# Designing a minibinder for a STAS/SEC14 domain

The binder in this post covers a mostly helical patch on a STAS/SEC14 domain-containing protein from Verrucomicrobiota. Two stretches of the target chain meet here, presenting a mix of aromatic rings, aliphatic side chains, amides and charges. The binder has 63 residues arranged in three helices.

Target sequence: MPFEYSWEERGFYCRFWGEVPEWEIKAKNVNFSNDPRCDDCLYQILDGTDIDAFILPAQGITKIASNDIGMCAYLKSLSVVLVGTKPEVRDVFQQYVSTCLRMNITWKFHICETLEQARKWLKQQEKVRSREKNPNANSKLENRT

Starting binder: NKEEEFYQKVGDDLADLLNKILTSDDEEEIKKYVEDYKDILIEDEGITKKKTEEIIKAILKLR

Computed backbone of the complex, before any changes:
């Protein structure tokens, strides 16, 4: 199996490994978009810890980002975190994120090196959302350090 | 050159159609672009008809 995914209470986790062709990314997007559970998602984790390389045609990143424009119109608020152990993988993630931002995709993106860092960033995003919706709530934050 | 091809391809089929849907003043043009967009989602991307209609509705609300 070229990739795996699972639904979390408020998110979508997917994991890729080895050489990742365009069709696996499209299949992941189809599995996310066609499932009504996506309506309640606050985040998506693309866990690329074990990705060695992407196998994409010359326009592959642009096409992937273009496909997300429609989903962004539908699901306006989503935190997307992309985990890449290899710098070359993170460079591809950066190209994708930059392309999305040029296309006015309003999702929040983060690229990091480990799943632990990804989970930490998502927790921080959850605190930011709480403060924006209830300015007086920051003194009652869960998991205070 | 590759950069020029990239910029023209930044308007990739879906992104280009979305921009045309959002900016056209011609109702018949909008209908055509919406149908092309739906066809790509359903036939090429494998999105269900139901989800595709939901996405289109959301896109049209952005106008």
């Amino acid at each position: 199996m070229p990739f795996e995914y699972s639904w979390e209470e408020r998110g979508f986790y997917c994991r890729f490994w080895g050489e990742v062709p365009e069709w696996e990314i499209k299949a992941k997007n189809v599995n996310f978009s066609n499932d009504p559970r996506c309506d309640d998602c606050l985040y998506q984790i693309l866990d690329g810890t074990d990705i060695d390389a992407f196998i994409l045609p010359a326009q592959g990143i642009t096409k992937i980002a273009s496909n997300d424009i429609g989903m962004c119109a539908y699901l306006k608020s989503l935190s997307v975190v992309l985990v890449g152990t290899k710098p070359e993988v993170r460079d591809v993630f950066q190209q994708y994120v930059s392309t999305c931002l040029r296309m006015n995709i309003t999702w929040k993106f983060h690229i990091c090196e480990t799943l632990e860092q990804a989970r930490k960033w998502l927790k921080q995003q959850e605190k930011v959302r709480s403060r924006e919706k209830n300015p007086n709530a920051n003194s009652k934050l869960e998991n205070r350090t | 050159n590759k950069e020029e091809e990239f910029y023209q391809k930044v308007g990739d089929d879906l992104a280009d159609l979305l921009n045309k849907i959002l900016t056209s003043d011609d109702e018949e043009e909008i209908k055509k672009y919406v149908e092309d967009y739906k066809d790509i989602l359903i036939e090429d991307e494998g999105i269900t008809k139901k989800k595709t209609e939901e996405i289109i509705k959301a896109i049209l609300k952005l106008r």

Every structure here is computed rather than measured, as is every verdict on whether binding rises, falls or holds. Each mutant is made from, and compared with, the working design, meaning the best binder so far. Substitutions always refer to the binder.

## Helix 2 and the loop beyond it

Q: What does Tyr37→Pro/Ile47→Gly do?

A: It is predicted to weaken binding severely. Tyr37 only grazes target Gly70, while Ile47 rests on target Val30. The mutant cannot be placed reliably on the target. Proline may disrupt helix 2, and glycine removes a hydrophobic side chain from the loop, so either could be responsible.

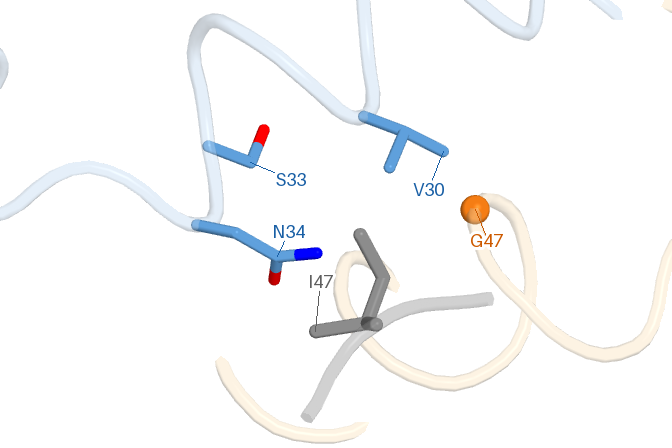
Ile47→Gly overlaid on the earlier pose, with the old side chain gray, the new residue orange and target Val30, Ser33 and Asn34 blue. Throughout, dashed lines are the polar contacts of just the one model drawn; only those that persist from model to model count as bonds in the text.

Q: How does Tyr37→Phe fare?

A: The change is predicted to be neutral, and Tyr37 stays. Removing the hydroxyl ends the faint contact with target Gly70. Binder Leu14 and Glu45 also lose contacts with target Asn67 and Lys26, respectively, at no apparent cost.

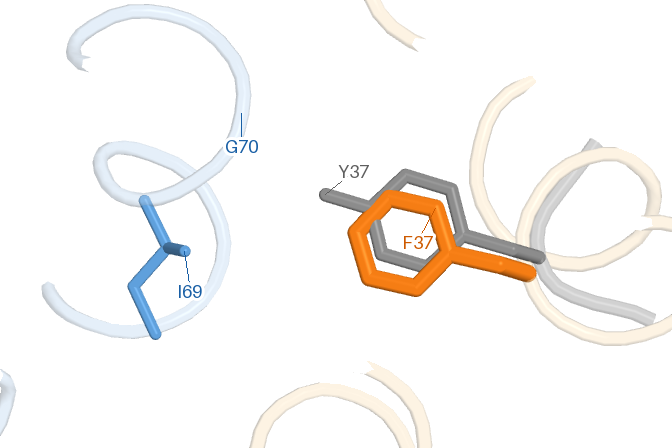
Tyr37→Phe beside target Ile69 and Gly70.

Q: What about Glu45→Ala?

A: This is predicted to strengthen binding greatly, and it becomes the working design. Glu45 forms a salt bridge with target Lys26 and a hydrogen bond to target Asn67; Ala45 instead has a backbone hydrogen bond to target Asn34, which binder Gly46 and Thr48 give up. The binder shifts, bringing its Glu3, Glu4 and Tyr7 against target Trp23. A small side chain probably permits a fit worth more than the salt bridge.

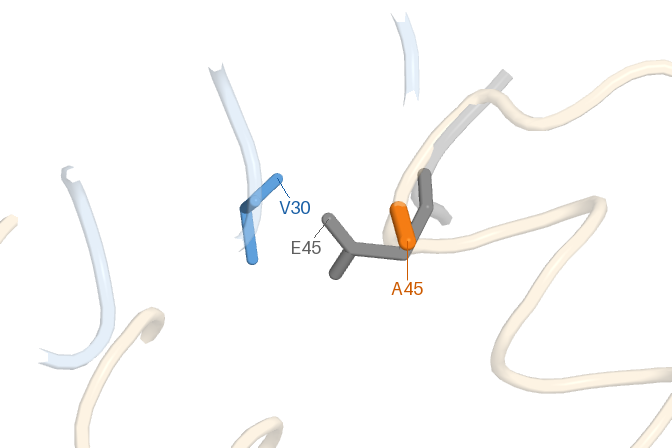
Glu45→Ala near target Val30, with the old binder overlaid on the new pose.

## Helices 1 and 3 and the target's charged residues

Q: What follows from Leu22→Met/Lys51→Asn?

A: The pair is predicted to be highly damaging. Lys51, in helix 3, pairs with target Asp39, hydrogen-bonds to the backbone of target Ser33 and lies against target Tyr74. The mutant docks differently: Asn51 merely brushes target Asn104, and position 22, previously without a steady partner, meets target Gln59.

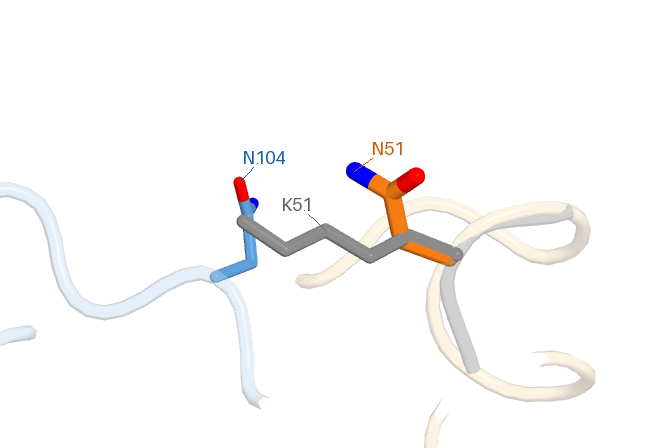
Lys51→Asn near target Asn104, with the old binder overlaid on the new pose.

Q: How does helix 1 respond to Glu4→Thr/Asp12→Glu?

A: Binding is predicted to weaken sharply. Asp12 bridges to target Lys26 and Lys63, despite the like charge of target Glu22 nearby, whereas Glu12 only skims target Thr62. Position 4 moves from target Trp23 to target Ala58, and binder Glu3 and Tyr7 leave the tryptophan too. Keeping a charge does not guarantee keeping its partners.

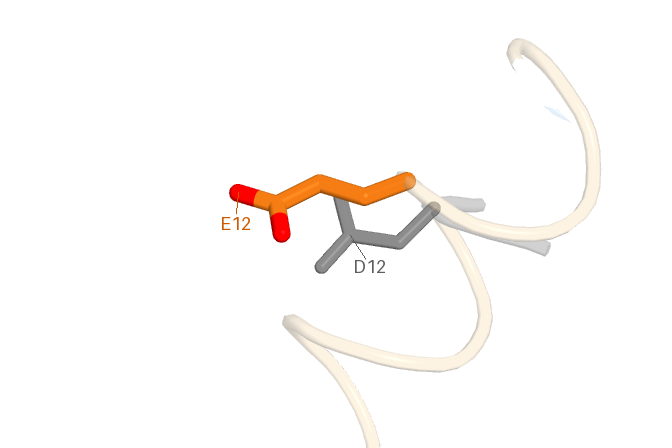
Asp12→Glu, with the old binder overlaid on the new pose and no target residue close enough to draw.

Q: And Ile59→Arg, in helix 3?

A: It is predicted to be strongly deleterious. Ile59 covers target Gly70, but Arg59 finds no lasting partner and the binder adopts another pose. Glycine leaves the target helix's backbone exposed, a surface that probably suits a compact hydrophobic group better than a long, charged one.

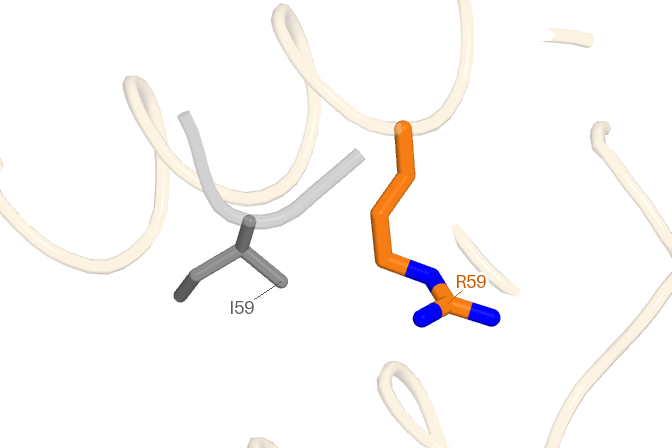
Ile59→Arg, with the old binder overlaid on the new pose and no target residue within drawing range.

Q: What happens with Tyr7→Trp/Ala45→Arg?

A: Together they are predicted to impair binding badly. Tyr7 lies across target Trp23, Ala27 and Val30, and Ala45 bonds to target Asn34 through the backbone. The mutant yields no trustworthy complex. Both replacements are larger, so crowding at either site is plausible.

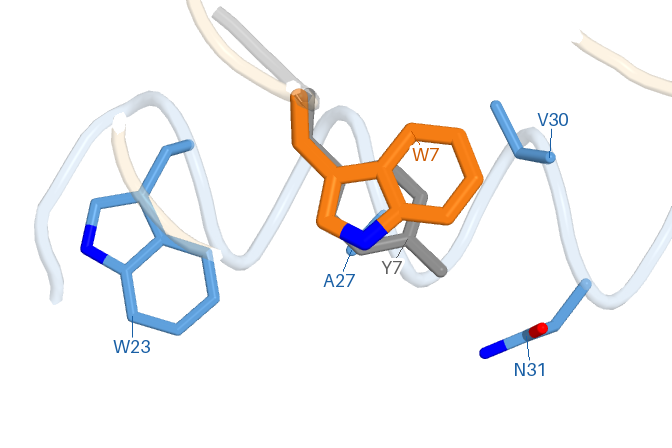
Tyr7→Trp with target Trp23, Ala27, Val30 and Asn31.

Q: What is the effect of Lys51→Gly?

A: This substitution alone is predicted to weaken binding drastically. Glycine has no side chain to reach target Ser33, Asp39 or Tyr74, and the binder's placement becomes uncertain. Lysine seems well matched here, with a charged tip for the aspartate and a hydrocarbon stem for the ring. Glycine may also loosen helix 3.

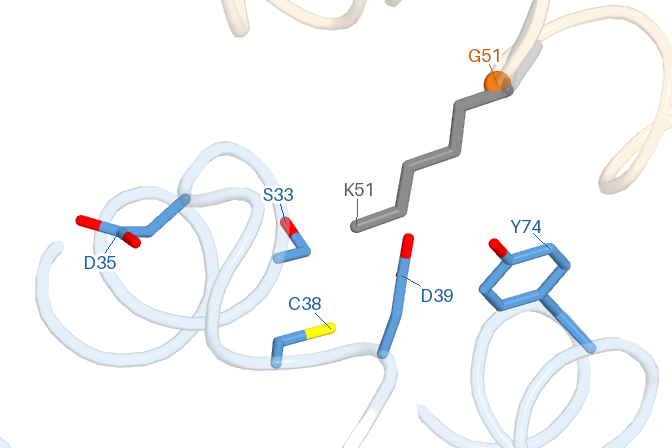
Lys51→Gly overlaid on the earlier pose, with target Ser33, Asp39 and Tyr74.

## Around target Trp23, Asn67 and Tyr74

Q: Where does Gly11→Met/Glu54→Ile lead?

A: It is predicted to improve binding, and both substitutions are carried forward. Met11 keeps glycine's backbone hydrogen bond to target Asn67 and adds packing against target Lys26, Val30 and Asn67. Ile54, like Glu54, leans on target Tyr74. Binder Gln8 gains contacts with target Trp23 and Lys26, while Asp12 loses its bridge to target Lys63. Methionine may fill an empty space, though its share cannot be separated from isoleucine's.

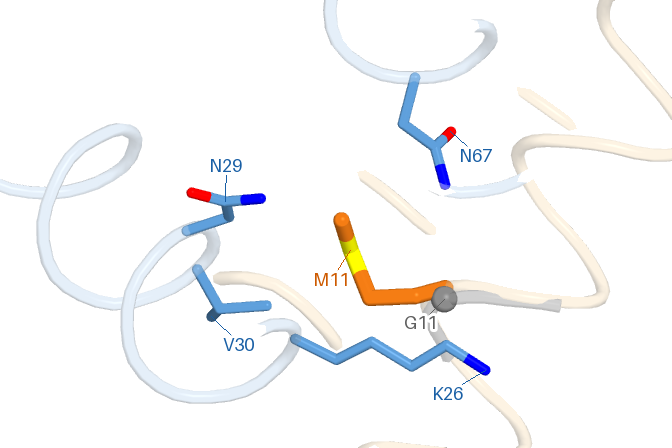
Gly11→Met among target Lys26, Asn29, Val30 and Asn67.

Q: How does Glu3→Leu/Glu4→Leu compare?

A: The mutant is predicted to bind far more weakly. Both glutamates sit against target Trp23, and with two leucines no dependable arrangement emerges. Leucine would ordinarily suit an aromatic neighbour, so the contacts do not explain this result.

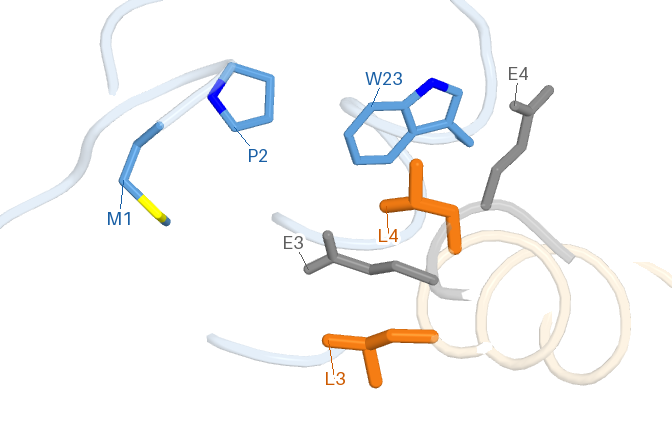
Glu3→Leu/Glu4→Leu with target Met1, Pro2 and Trp23.

Q: What does Ala15→Leu change?

A: It is predicted to be very damaging. Leucine retains alanine's contacts with target Lys63 and Asn67 and adds target Ser66, but binder Asp16 loses its salt bridge to that lysine. The extra bulk may disturb a close fit between helices.

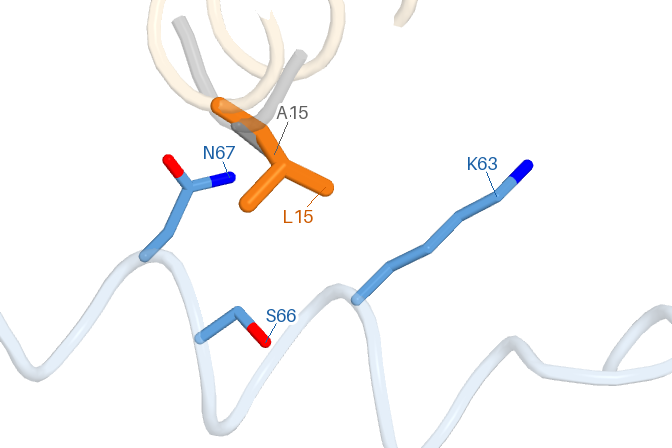
Ala15→Leu facing target Lys63, Ser66 and Asn67.

Q: What comes of Leu18→Ile/Ala58→Gly?

A: The pair is predicted to be beneficial and joins the working design. Ile18 rests on target Ile69 as leucine does, while Gly58 keeps only a trace of alanine's contact with target Ala73. Binder Asp12 now settles against target Lys63. These small differences do not clearly account for the gain.

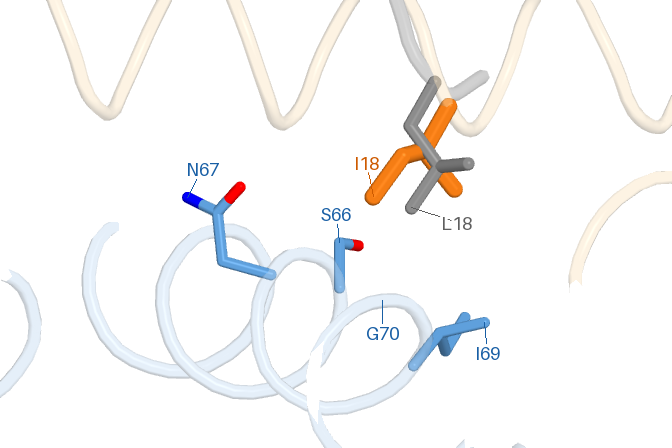
Leu18→Ile with target Ser66, Asn67, Ile69 and Gly70.

Q: And Tyr7→His/Ile54→Asn?

A: This is predicted to impair binding. His7 keeps target Ala27 and Val30 but trades target Trp23 for Lys26, and binder Gln8 also leaves the tryptophan. Asn54 still meets target Tyr74. Both replacements offer less nonpolar surface, which may matter beside aromatic rings.

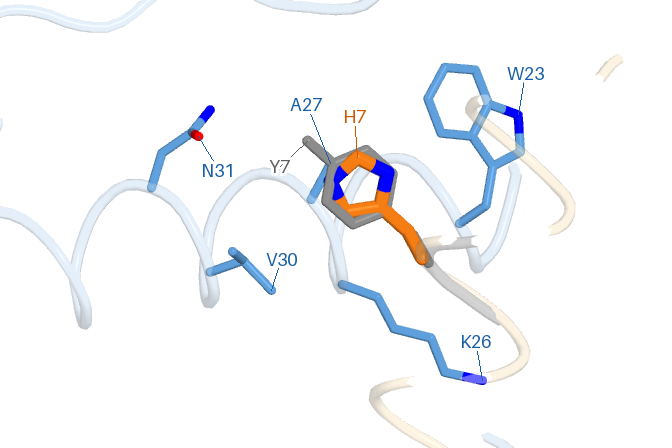
Tyr7→His with target Trp23, Lys26, Ala27 and Val30.

## The target helix from Lys63 to Tyr74

Q: How does Asp12→Trp/Tyr37→Ser turn out?

A: It is predicted to be severely deleterious, and no convincing binding mode appears. Tryptophan cannot replace Asp12's salt bridge to target Lys26. Tyr37 hardly reaches target Gly70, but its ring may support the binder's own fold, which would fit the earlier tolerance of phenylalanine.

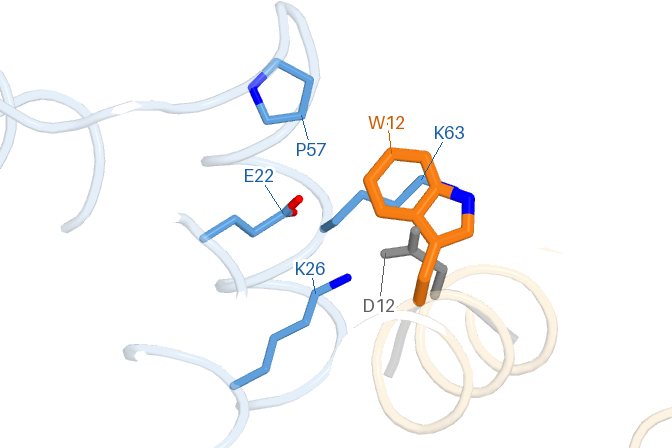
Asp12→Trp with target Glu22, Lys26, Pro57 and Lys63.

Q: What about Ala15→Val/Ile55→Val?

A: Predicted binding falls steeply. Val15 touches target Lys63, Ser66 and Asn67, but binder positions 11 and 15 both lose their backbone hydrogen bonds to that asparagine. Binder Asp16 again loses its salt bridge. Val55 keeps target Gly70 but lets go of Tyr74. One valine may be too bulky and the other too short.

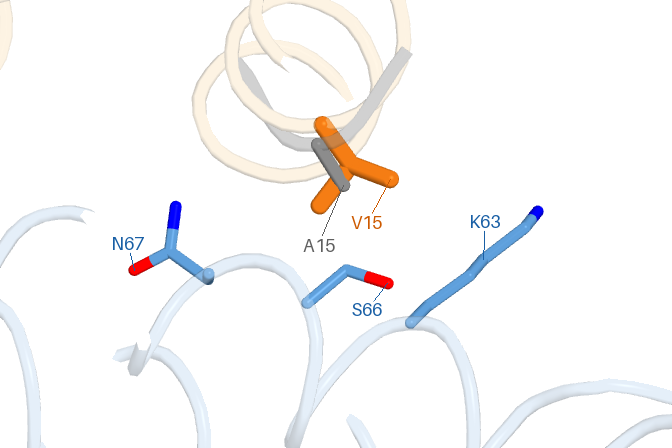
Ala15→Val beside target Lys63, Ser66 and Asn67.

Q: What does Tyr7→Phe/Asp12→Ile do?

A: The combination is predicted to weaken binding greatly, leaving the complex unresolved. Position 7 loses the hydroxyl from the ring that spans target Trp23, Ala27 and Val30, and position 12 loses the charge that pairs with target Lys26. The charge looks the likelier cause, but neither change is isolated.

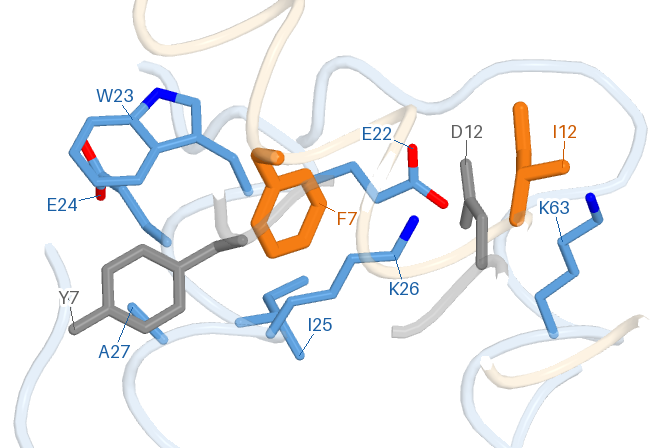
Tyr7→Phe/Asp12→Ile overlaid on the earlier pose, with target Glu22, Trp23, Lys26, Ala27 and Lys63.

Q: How does Asp16→Gln/Ile18→Tyr fare?

A: It is predicted to impair binding heavily, with no reliable docking. Neutral glutamine cannot reproduce Asp16's salt bridge to target Lys63, and tyrosine may be too large for Ile18's place against target Ile69.

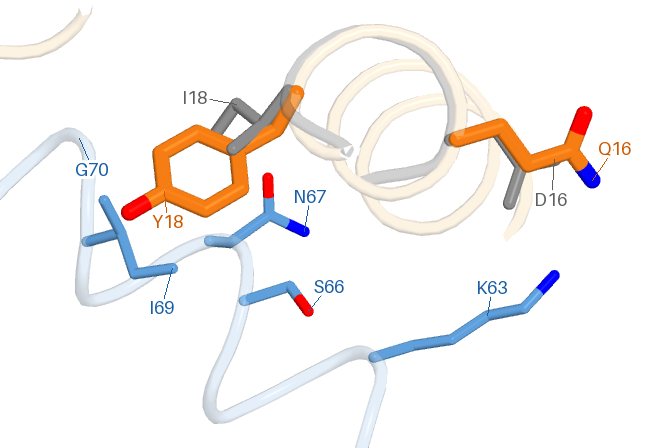
Asp16→Gln/Ile18→Tyr overlaid on the earlier pose, with target Lys63, Ser66, Asn67, Ile69 and Gly70.

## Target Trp23 and Asp39

Q: What is the result of Glu4→Ala/Lys51→Gln?

A: The pair is predicted to be highly deleterious, and the binder has no well-defined position. Alanine offers target Trp23 less surface than Glu4 does, while glutamine lacks Lys51's charge for target Asp39. The latter loss is shared by the other position 51 mutants.

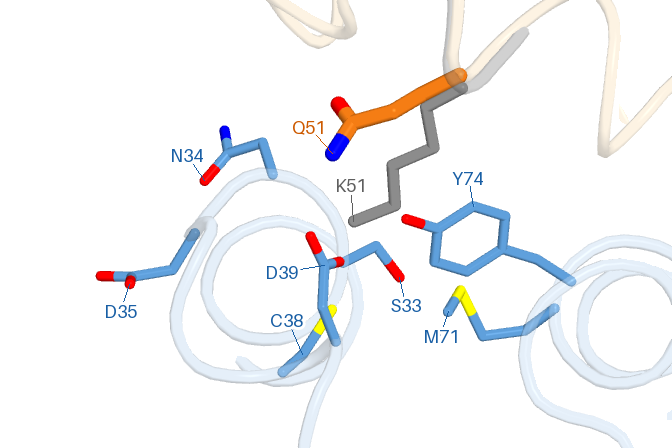
Lys51→Gln overlaid on the earlier pose, with target Ser33, Asp39 and Tyr74.

Q: And Glu4→Met?

A: It is predicted to be tolerated, without a clear gain, so Glu4 stays. Methionine takes over the contact with target Trp23, although binder Gln8 loses its hydrogen bond to target Lys26. A long, flexible side chain may matter more here than charge.

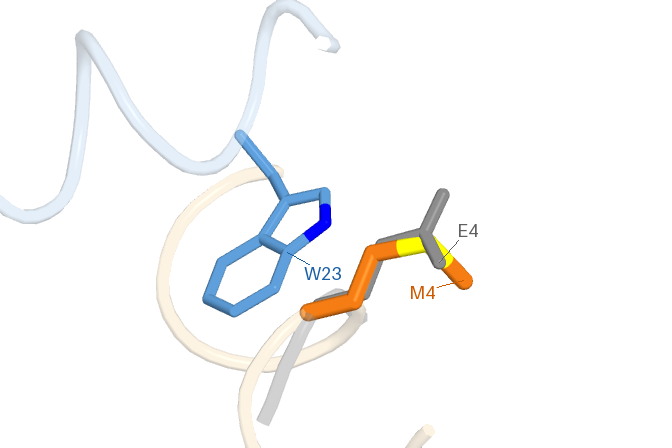
Glu4→Met beside target Trp23.

## The whole interface

The best design carries Gly11→Met/Leu18→Ile/Glu45→Ala/Glu54→Ile/Ala58→Gly. It is predicted to bind far better than the starting binder, and its interface is modelled with confidence.

Final binder: NKEEEFYQKVMDDLADLINKILTSDDEEEIKKYVEDYKDILIEDAGITKKKTEIIIKGILKLR

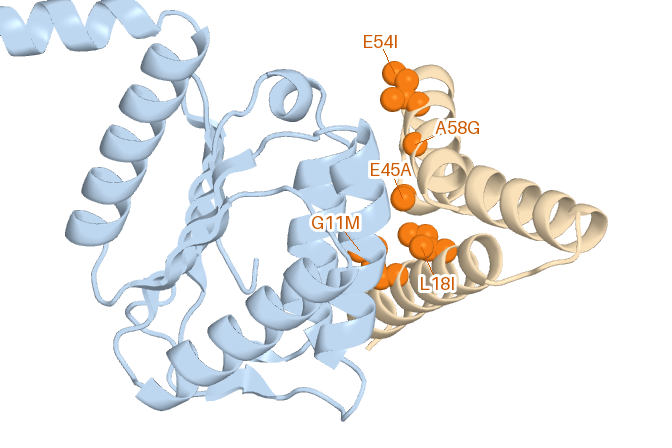
The final complex, with the target pale blue, the binder pale orange and side chains that differ from the start as orange spheres.

Along helix 1, the predictions favor covering target Trp23 with binder positions 3, 4, 7 and 8, using a long side chain at 4 and tyrosine at 7. They favor methionine at 11 against target Val30, a small alanine at 15, isoleucine at 18 beside target Ile69, and aspartates at 12 and 16 for target Lys26 and Lys63. Of these, only positions 4 and 15 are tested singly.

Further along, the predictions favor alanine at 45, lysine at 51 to link target Ser33, Asp39 and Tyr74, and isoleucines at 54, 55 and 59 over target Gly70 and Tyr74. The clearest things to avoid are added bulk at 15, a long charged side chain at 45, loss of the lysine at 51 and arginine at 59.